The target was cytochrome P450.

Target sequence: MICRLLGVPQEDEQRFHGWADTVATAIEPPVGTPEQQEAHWRAIREAHHQLADYLSGLIEQRRRAPREDMISALATDRGADESPMSLPEMLSNLTLLLIAGHETTVNLITNGMLTLLRHPDTLKQLRADPDLVIPLVEELLRFEPPVQLLPERTTLDDIEIAGTTIPQGASLWLVPASGNRDPLRFPEPDRFLPDRPDNQHFGFGTGIHNCIGSPLARLEAQTALAELVRRLDNPRLVEDPPPYRHNAVLRGPRHLPIAFDGLSR

Starting binder sequence: MYLYIVNTGRPFGAPLSEEEIEEIVDDVFPDASEEQRESMRKALRERNRLIEEDPDDDSDGGAPSFVEEPDGSVTPFR

Modelled complex:
């Protein structure tokens, strides 16, 4: 799906997936000896350069001969009131899509089902009204975000926060999961409210770092959760918590076992 | 019956190696019979074949799902 969405030709898909897979390993800090860590970062840098060169060429082709794909849409004028993305901006956004896209979707689906199984009244509501899945996915992103923290952000200027100045060049760790529980922003922040109004959560970040892949991840999660709830008769957790990885950045089960009584078409 | 939603750890619908298949089978079915393990291996190999025919067809979003029937057979969830 990702290659068709972007407009990557079928003959290039295997090379593209190889580069993208390598770049996506950057979401977690490396482990091992200093030599192993350096070799890991070197492989990521090389794959990133190859991916950037490939995408730059494809973007230029689509500027000259647009098609019905995402790269053509990003490469062309978005309208009279919007500036086109620069090539560096396009490459950065596409790289973020590749790093976060599938792992975010997988963890959103598994966290979502786990949360619904822990809230059986909400599960029944979604089964009775599948359109609830739209606001429900937003509340799932607030309540149990797949991305718990964003390590090693670097300040570009001095930042004033709560009477403290953070100097330019400082390294910050952002915790969107904590911001999603702020009672000043979200009334009753520790309650799971499936149709919470004005749900401006940080599950996909905000500002210039907002994930361009979030519409796709939302659609995939909405579709998967609505279908799972519709098709499974009396779904129940097998174990709670399910098996997890040791990963502070990405939160979600390694696999999610669900007991059920029957399967609808 | 049981449904298993599996996180393959792959960001795209890329084919799994035989080593990755065994890791998934060991994680999901540590105490299963060899018949059940082989059923899941076959299902994951079939998924690989479908991905090779259309590498961008990732209908499971990187999270393949499997049903264990009461007779112990394991089949892909579609």
């Amino acid at each position: 799906m990702i290659c068709r969405l972007l407009g990557v030709p079928q003959e290039d898909e295997q090379r593209f997936h190889g580069w993208a897979d390598t770049v996506a390993t950057a979401i977690e800090p490396p482990v091992g000896t200093p030599e192993q860590q350096e070799a890991h970062w070197r492989a990521i840098r090389e794959a990133h350069h190859q991916l950037a060169d490939y995408l730059s060429g494809l973007i230029e082709q689509r500027r000259r001969a647009p098609r019905e794909d995402m790269i053509s849409a990003l490469a062309t004028d978005r309208g009279a009131d919007e500036s086109p993305m620069s090539l560096p901006e396009m490459l950065s956004n596409l790289t973020l899509l590749l790093i976060a896209g599938h792992e975010t979707t997988v963890n959103l689906i598994t966290n979502g089902m786990l949360t619904l199984l822990r809230h059986p009244d909400t599960l029944k509501q979604l089964r009775a009204d599948p359109d609830l899945v739209i606001p429900l996915v937003e509340e799932l992103l607030r309540f149990e975000p797949p991305v718990q923290l964003l390590p090693e952000r670097t300040t570009l200027d001095d930042i004033e926060i709560a009477g403290t100045t953070i100097p330019q060049g400082a390294s910050l760790w952002l915790v969107p999961a904590s911001g999603n529980r702020d009672p000043l922003r979200f009334p009753e922040p520790d309650r799971f409210l499936p149709d919470r109004p004005d749900n401006q959560h940080f599950g996909f970040g905000t500002g210039i770092h907002n994930c361009i892949g979030s519409p796709l991840a939302r659609l995939e999660a909405q579709t998967a959760l609505a279908e799972l709830v519709r098709r499974l008769d009396n779904p129940r957790l097998v174990e709670d918590p399910p098996p997890y990885r040791h990963n502070a950045v990405l939160r979600g089960p390694r696999h999610l076992p669900i007991a059920f009584d029957g399967l609808s078409r | 019956m049981y449904l298993y939603i599996v996180n393959t750890g792959r960001p795209f619908g890329a084919p799994l190696s035989e080593e990755e298949i065994e890791e998934i089978v060991d994680d999901v079915f540590p105490d299963a019979s060899e018949e059940q393990r082989e059923s899941m291996r076959k299902a994951l190999r079939e998924r690989n074949r479908l991905i090779e025919e259309d590498p961008d067809d990732d209908s499971d979003g990187g999270a393949p799902s499997f049903v264990e029937e009461p007779d112990g057979s394991v089949t892909p969830f579609r």

All the structures and binding effects described here were computed, and none was measured.

## Trial 1: P11S/G62D

We began with P11S/G62D. The binder's Pro11 rested against the target's Asp21 and Ala24, with a backbone hydrogen bond to His102, while Gly62 grazed the target's Val106.

In predicted binding, this pair roughly matched the starting design, which remained our reference, the best design so far. Ser11 and Asp62 made only glancing contacts, but the binder's Asn7 gained a hydrogen bond to the target's Glu103. Losses and gains may have cancelled.

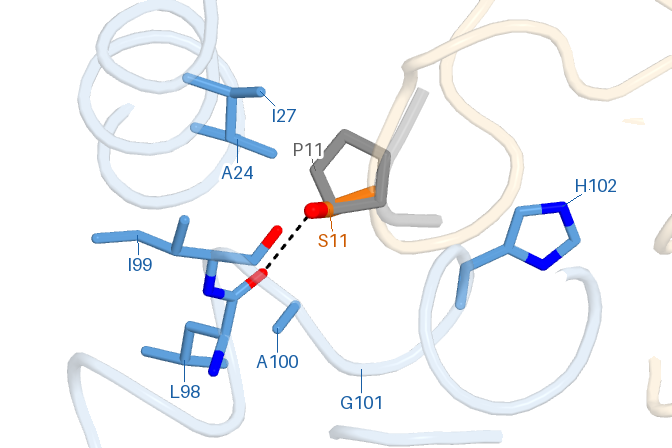
P11S near the target's Ala24, Ile27 and His102, with the old side chain gray, the new one orange and target residues blue. These views use one predicted model apiece and draw its polar contacts as dashes; some don't hold up in repeat predictions, and the text doesn't count them.

## Trial 2: V6A/F77I

Next came V6A/F77I. The binder's Val6 only brushed the target's Arg254 and His255, whereas Phe77 lay against the target's Leu228, Arg231 and Leu263.

These mutations likely made a far looser binder than the reference, and were dropped. No reliable pose emerged. Isoleucine may have covered that patch less well than a broad aromatic ring, although V6A could also have contributed.

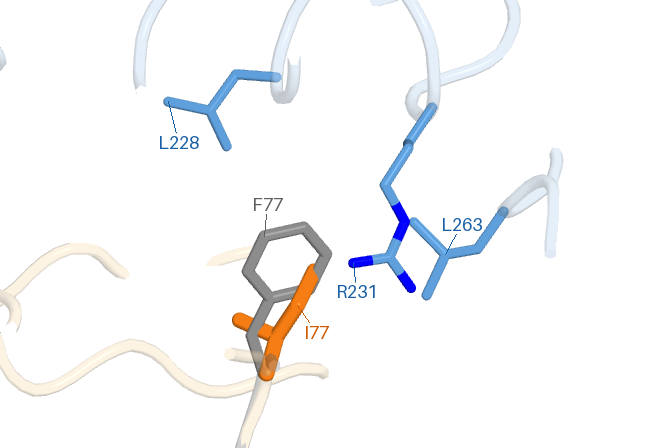
F77I with the target's Leu228, Arg231 and Leu263.

## Trial 3: I5T/D27Y

In I5T/D27Y, the binder's Ile5 had nestled against the target's Thr110 and Leu256. Its Asp27 had formed a salt bridge with the target's Arg254 and a hydrogen bond with His255.

Had we adopted this pair, the predicted grip would have been much weaker, so the reference stood. Thr5 kept a backbone hydrogen bond to Leu256 but lost the packing. Tyr27 leaned on Pro243, Arg254 and His255 without aspartate's polar bonds. Either loss could explain the decline.

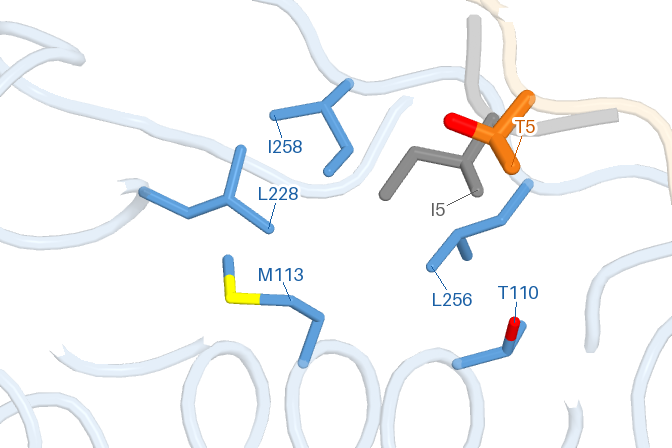
I5T among the target's Thr110, Leu256 and Ile258.

## Trial 4: F12R/D60F

Then we had F12R/D60F. The binder's Phe12 sat against the target's Ile2, His17, Ala20 and His102, and Asp60 had no lasting contact.

All told, this variant was predicted to bind more strongly, and it became the reference. Arg12 still touched Ile2 and His102 and added a salt bridge to the target's Glu220. Phe60 settled onto the target's Ala224 and Leu228. A complementary charge and newly covered hydrophobic surface were both plausible gains, and we could not separate them.

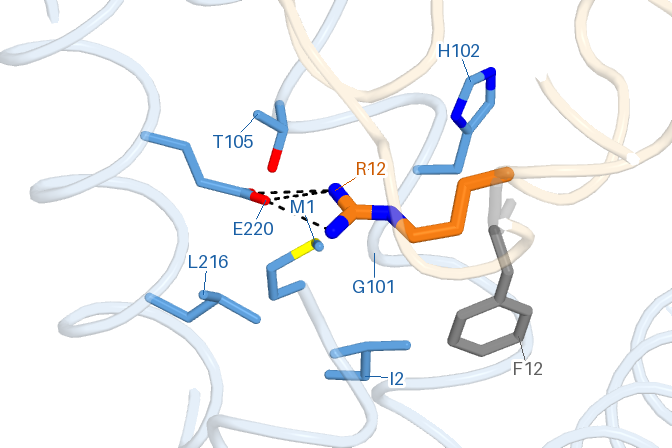
F12R with the target's Ile2, His102 and Glu220.

## Trial 5: F60D/F77D

F60D/F77D replaced the binder's Phe60, which lay on the target's Ala224 and Leu228, and Phe77, which lay on Leu228, Arg231 and Leu263.

The computed binding fell far below the reference, and the pair was discarded. The model found no convincing pose. Charged carboxylates suit a largely nonpolar surface poorly. Since earlier designs had docked with Asp60, suspicion fell especially on Asp77.

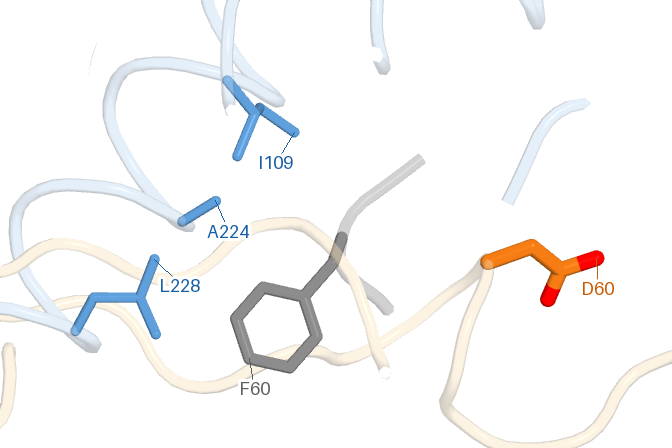
F60D, laid onto the earlier design's pose, with the target's Ile109, Ala224 and Leu228.

## Trial 6: L44V/S59L

L44V/S59L changed a helix residue and a loop residue of the binder, neither in steady contact with the target.

The pair likely made a tighter binder, and took over as the reference. Val44 still made no regular contact, and Leu59 just reached the target's Ala224, while the binder's Pro11 and Asp56 lost some contacts. Leucine may have extended the hydrophobic cover beside Phe60, but the contacts did not really explain the gain.

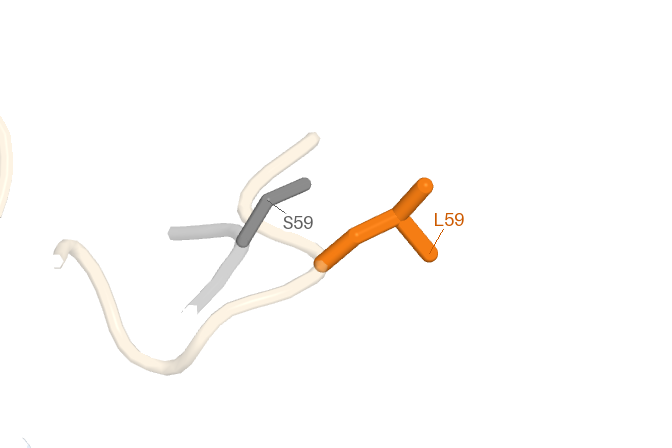
S59L, with no target residue close enough to be drawn.

## Trial 7: R10L/S65A

With R10L/S65A, we changed the binder's Arg10, which skimmed the target's His102, and Ser65, which had no persistent partner.

With this pair adopted, the target was expected to be held more tightly, and the variant became the reference. Leu10 made a backbone hydrogen bond to His102, Ala65 made no steady contact, and the binder's Leu59 now packed against the target's Ala224. Because the new bond used the backbone, any benefit may have come through loop positioning.

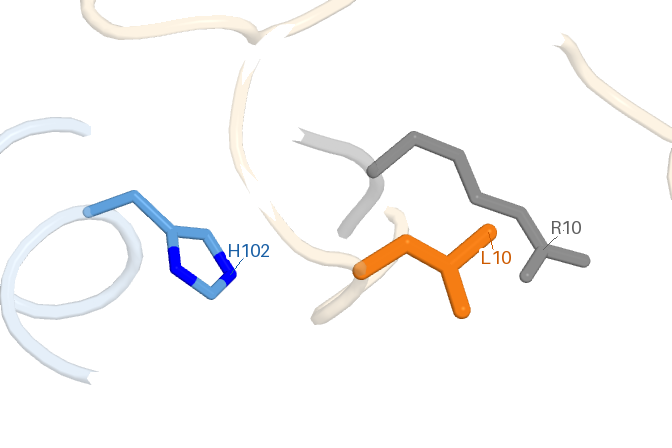
R10L beside the target's His102.

## Trial 8: L3K/I5M

L3K/I5M altered the binder's first strand, which paired with the target's strand through backbone hydrogen bonds. Leu3 fitted against the target's Leu232, Ile258 and Phe260, and Ile5 against Thr110.

Overall, the modelled binding was far weaker, and we kept the reference. There was no trustworthy pose. Burying lysine's charge among hydrophobic residues was the likeliest problem, though methionine might also have supported the strand less well than branched isoleucine.

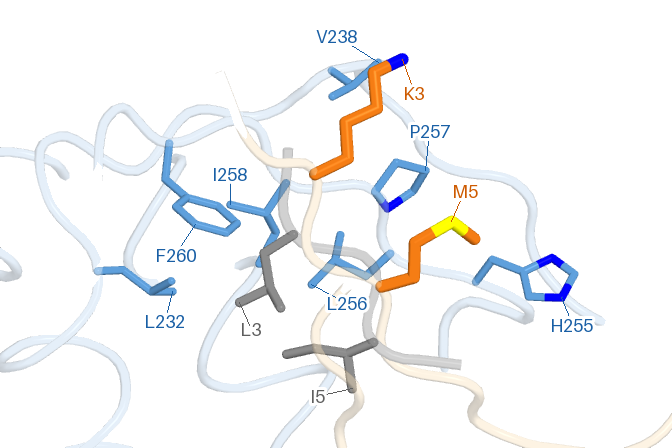
L3K/I5M with the target's Leu232, Leu256, Ile258 and Phe260.

## Trial 9: N7H/G9L

For N7H/G9L, the binder's Asn7 had touched the target's Val106 and hydrogen-bonded to Asn107 and the Arg254 backbone. Gly9 had lightly met the target's His102 and Glu103.

This set greatly underperformed the reference in the prediction and was set aside. Yet His7 kept those interactions and added hydrogen bonds to Glu103 and Arg245, while Leu9 grazed Glu28 and Glu103. The contacts left the result unexplained; perhaps the loop needed glycine's flexibility or a smaller residue at position 7.

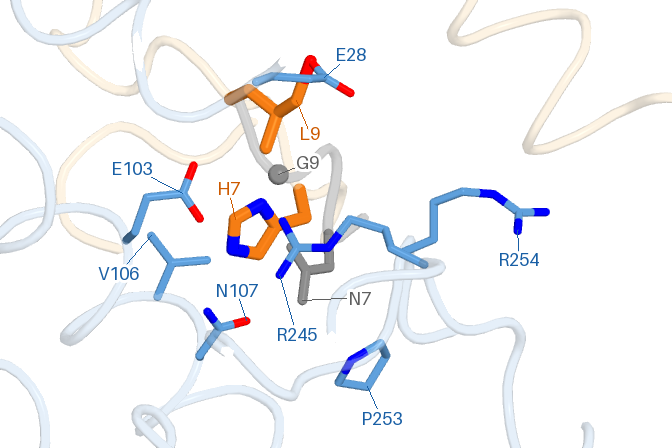
N7H/G9L near the target's Glu103, Val106, Asn107 and Arg245.

## Trial 10: M1E/L59I

We then came to M1E/L59I. The binder's Met1 rested on the target's Phe260 and Gly262, and Leu59 on the target's Met1, Ala224 and Glu227.

These mutations likely gave a looser binder, and were not kept. Glu1 retained its contacts with Phe260 but lost Gly262, Ile59 made only faint contacts, and the binder's Val67 came off Phe260. Reduced packing probably outweighed new polar bonds elsewhere.

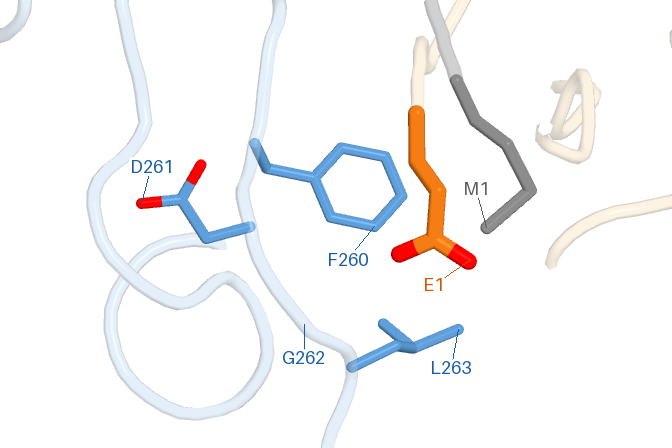
M1E beside the target's Phe260 and Gly262.

## Trial 11: M1G/I5H

M1G/I5H returned to the binder's Met1, against the target's Phe260 and Gly262, and to Ile5, against the target's Thr110.

Had this pair been adopted, the predicted hold would have been far weaker, so the reference stayed. Both backbone pairings survived, but Gly1 had no side chain to pack. His5 touched Thr110 and even hydrogen-bonded to it. Backbone pairing apparently was not enough without suitable hydrophobic side chains.

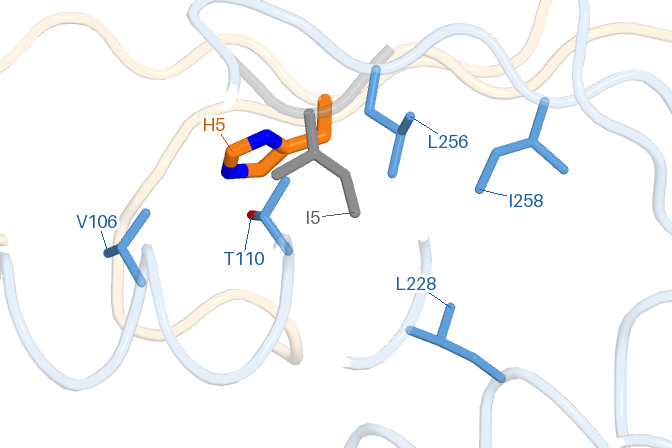
I5H with the target's Thr110, Leu256 and Ile258.

## Trial 12: N7I/E52A

N7I/E52A replaced the binder's Asn7, with its bonds to the target's Asn107 and Arg254, and Glu52, which brushed the target's Gln14.

On balance, the variant was computed to bind much more weakly, and was left behind. The pose shifted: Ile7 lay against His255, Ala52 lost contact, and the binder's Tyr2 replaced its Met1 in pairing with the target's Phe260. The strand had apparently slipped, perhaps because Asn7 had helped hold it in register.

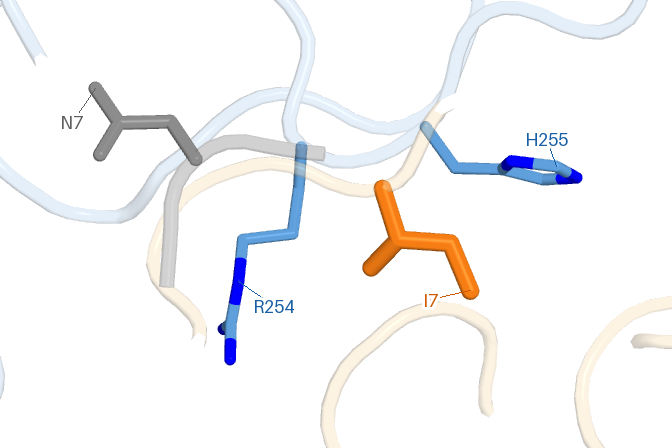
N7I near the target's Arg254 and His255, with the old binder laid onto the new pose.

## Trial 13: L3A/N7A

L3A/N7A shortened the binder's Leu3, seated against the target's Leu232, Ile258 and Phe260, and Asn7, which met Val106, Asn107 and Arg254.

Predicted binding stood far below the reference, which we retained. No dependable pose was found. Alanine could presumably neither fill leucine's space nor supply asparagine's side-chain hydrogen bond.

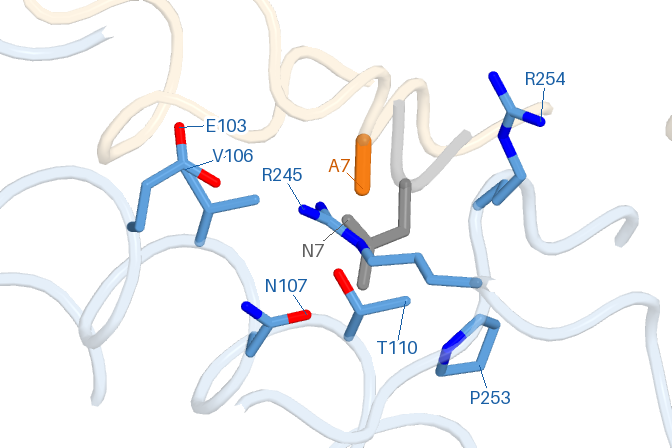
N7A with the target's Val106, Asn107 and Arg254.

## Trial 14: P55S/D57W

In P55S/D57W, the binder's Pro55 had rested on the target's Gln14 and His17, and Asp57 had grazed the target's Met1.

The pair likely left binding about the same, and the reference was unchanged. Neither new residue kept a steady contact, while the binder's Asp56 gained a salt bridge to the target's Arg4. These positions seemed tolerant, or that bridge compensated.

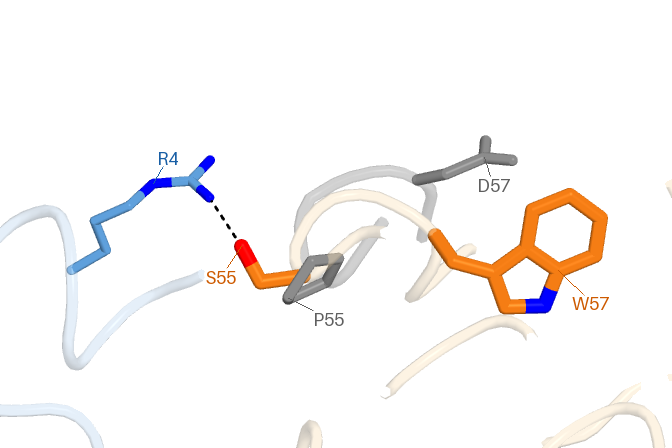
P55S/D57W near the target's Arg4, with the old binder laid onto the new pose.

## What the target wanted

The best design came from trial 7 and carried R10L/F12R/L44V/S59L/D60F/S65A. It was predicted to bind far better than the start, with a confidently modelled interface.

Final binder sequence: MYLYIVNTGLPRGAPLSEEEIEEIVDDVFPDASEEQRESMRKAVRERNRLIEEDPDDDLFGGAPAFVEEPDGSVTPFR

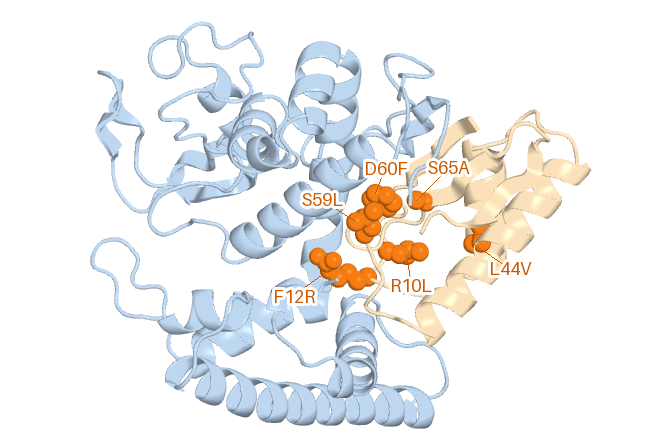
The whole final complex, with the target pale blue, the binder pale orange and side chains that differ from the start as orange spheres.

Mutations always came in pairs, so these preferences were inferences. The predictions favored a binder strand paired along the target's Arg254 to Phe260, with hydrophobic Met1, Leu3 and Ile5 and a compact, polar Asn7. They favored an acidic Asp27 facing the target's Arg254, and a basic Arg12 reaching its Glu220. Around the target's Ala224, Leu228 and Leu263, they favored bulky nonpolar side chains: the binder's Leu59, Phe60 and Phe77.

The predictions argued against shrinking these anchors, putting charges on the hydrophobic patches, or swapping out Asn7, even for a residue offering extra hydrogen bonds.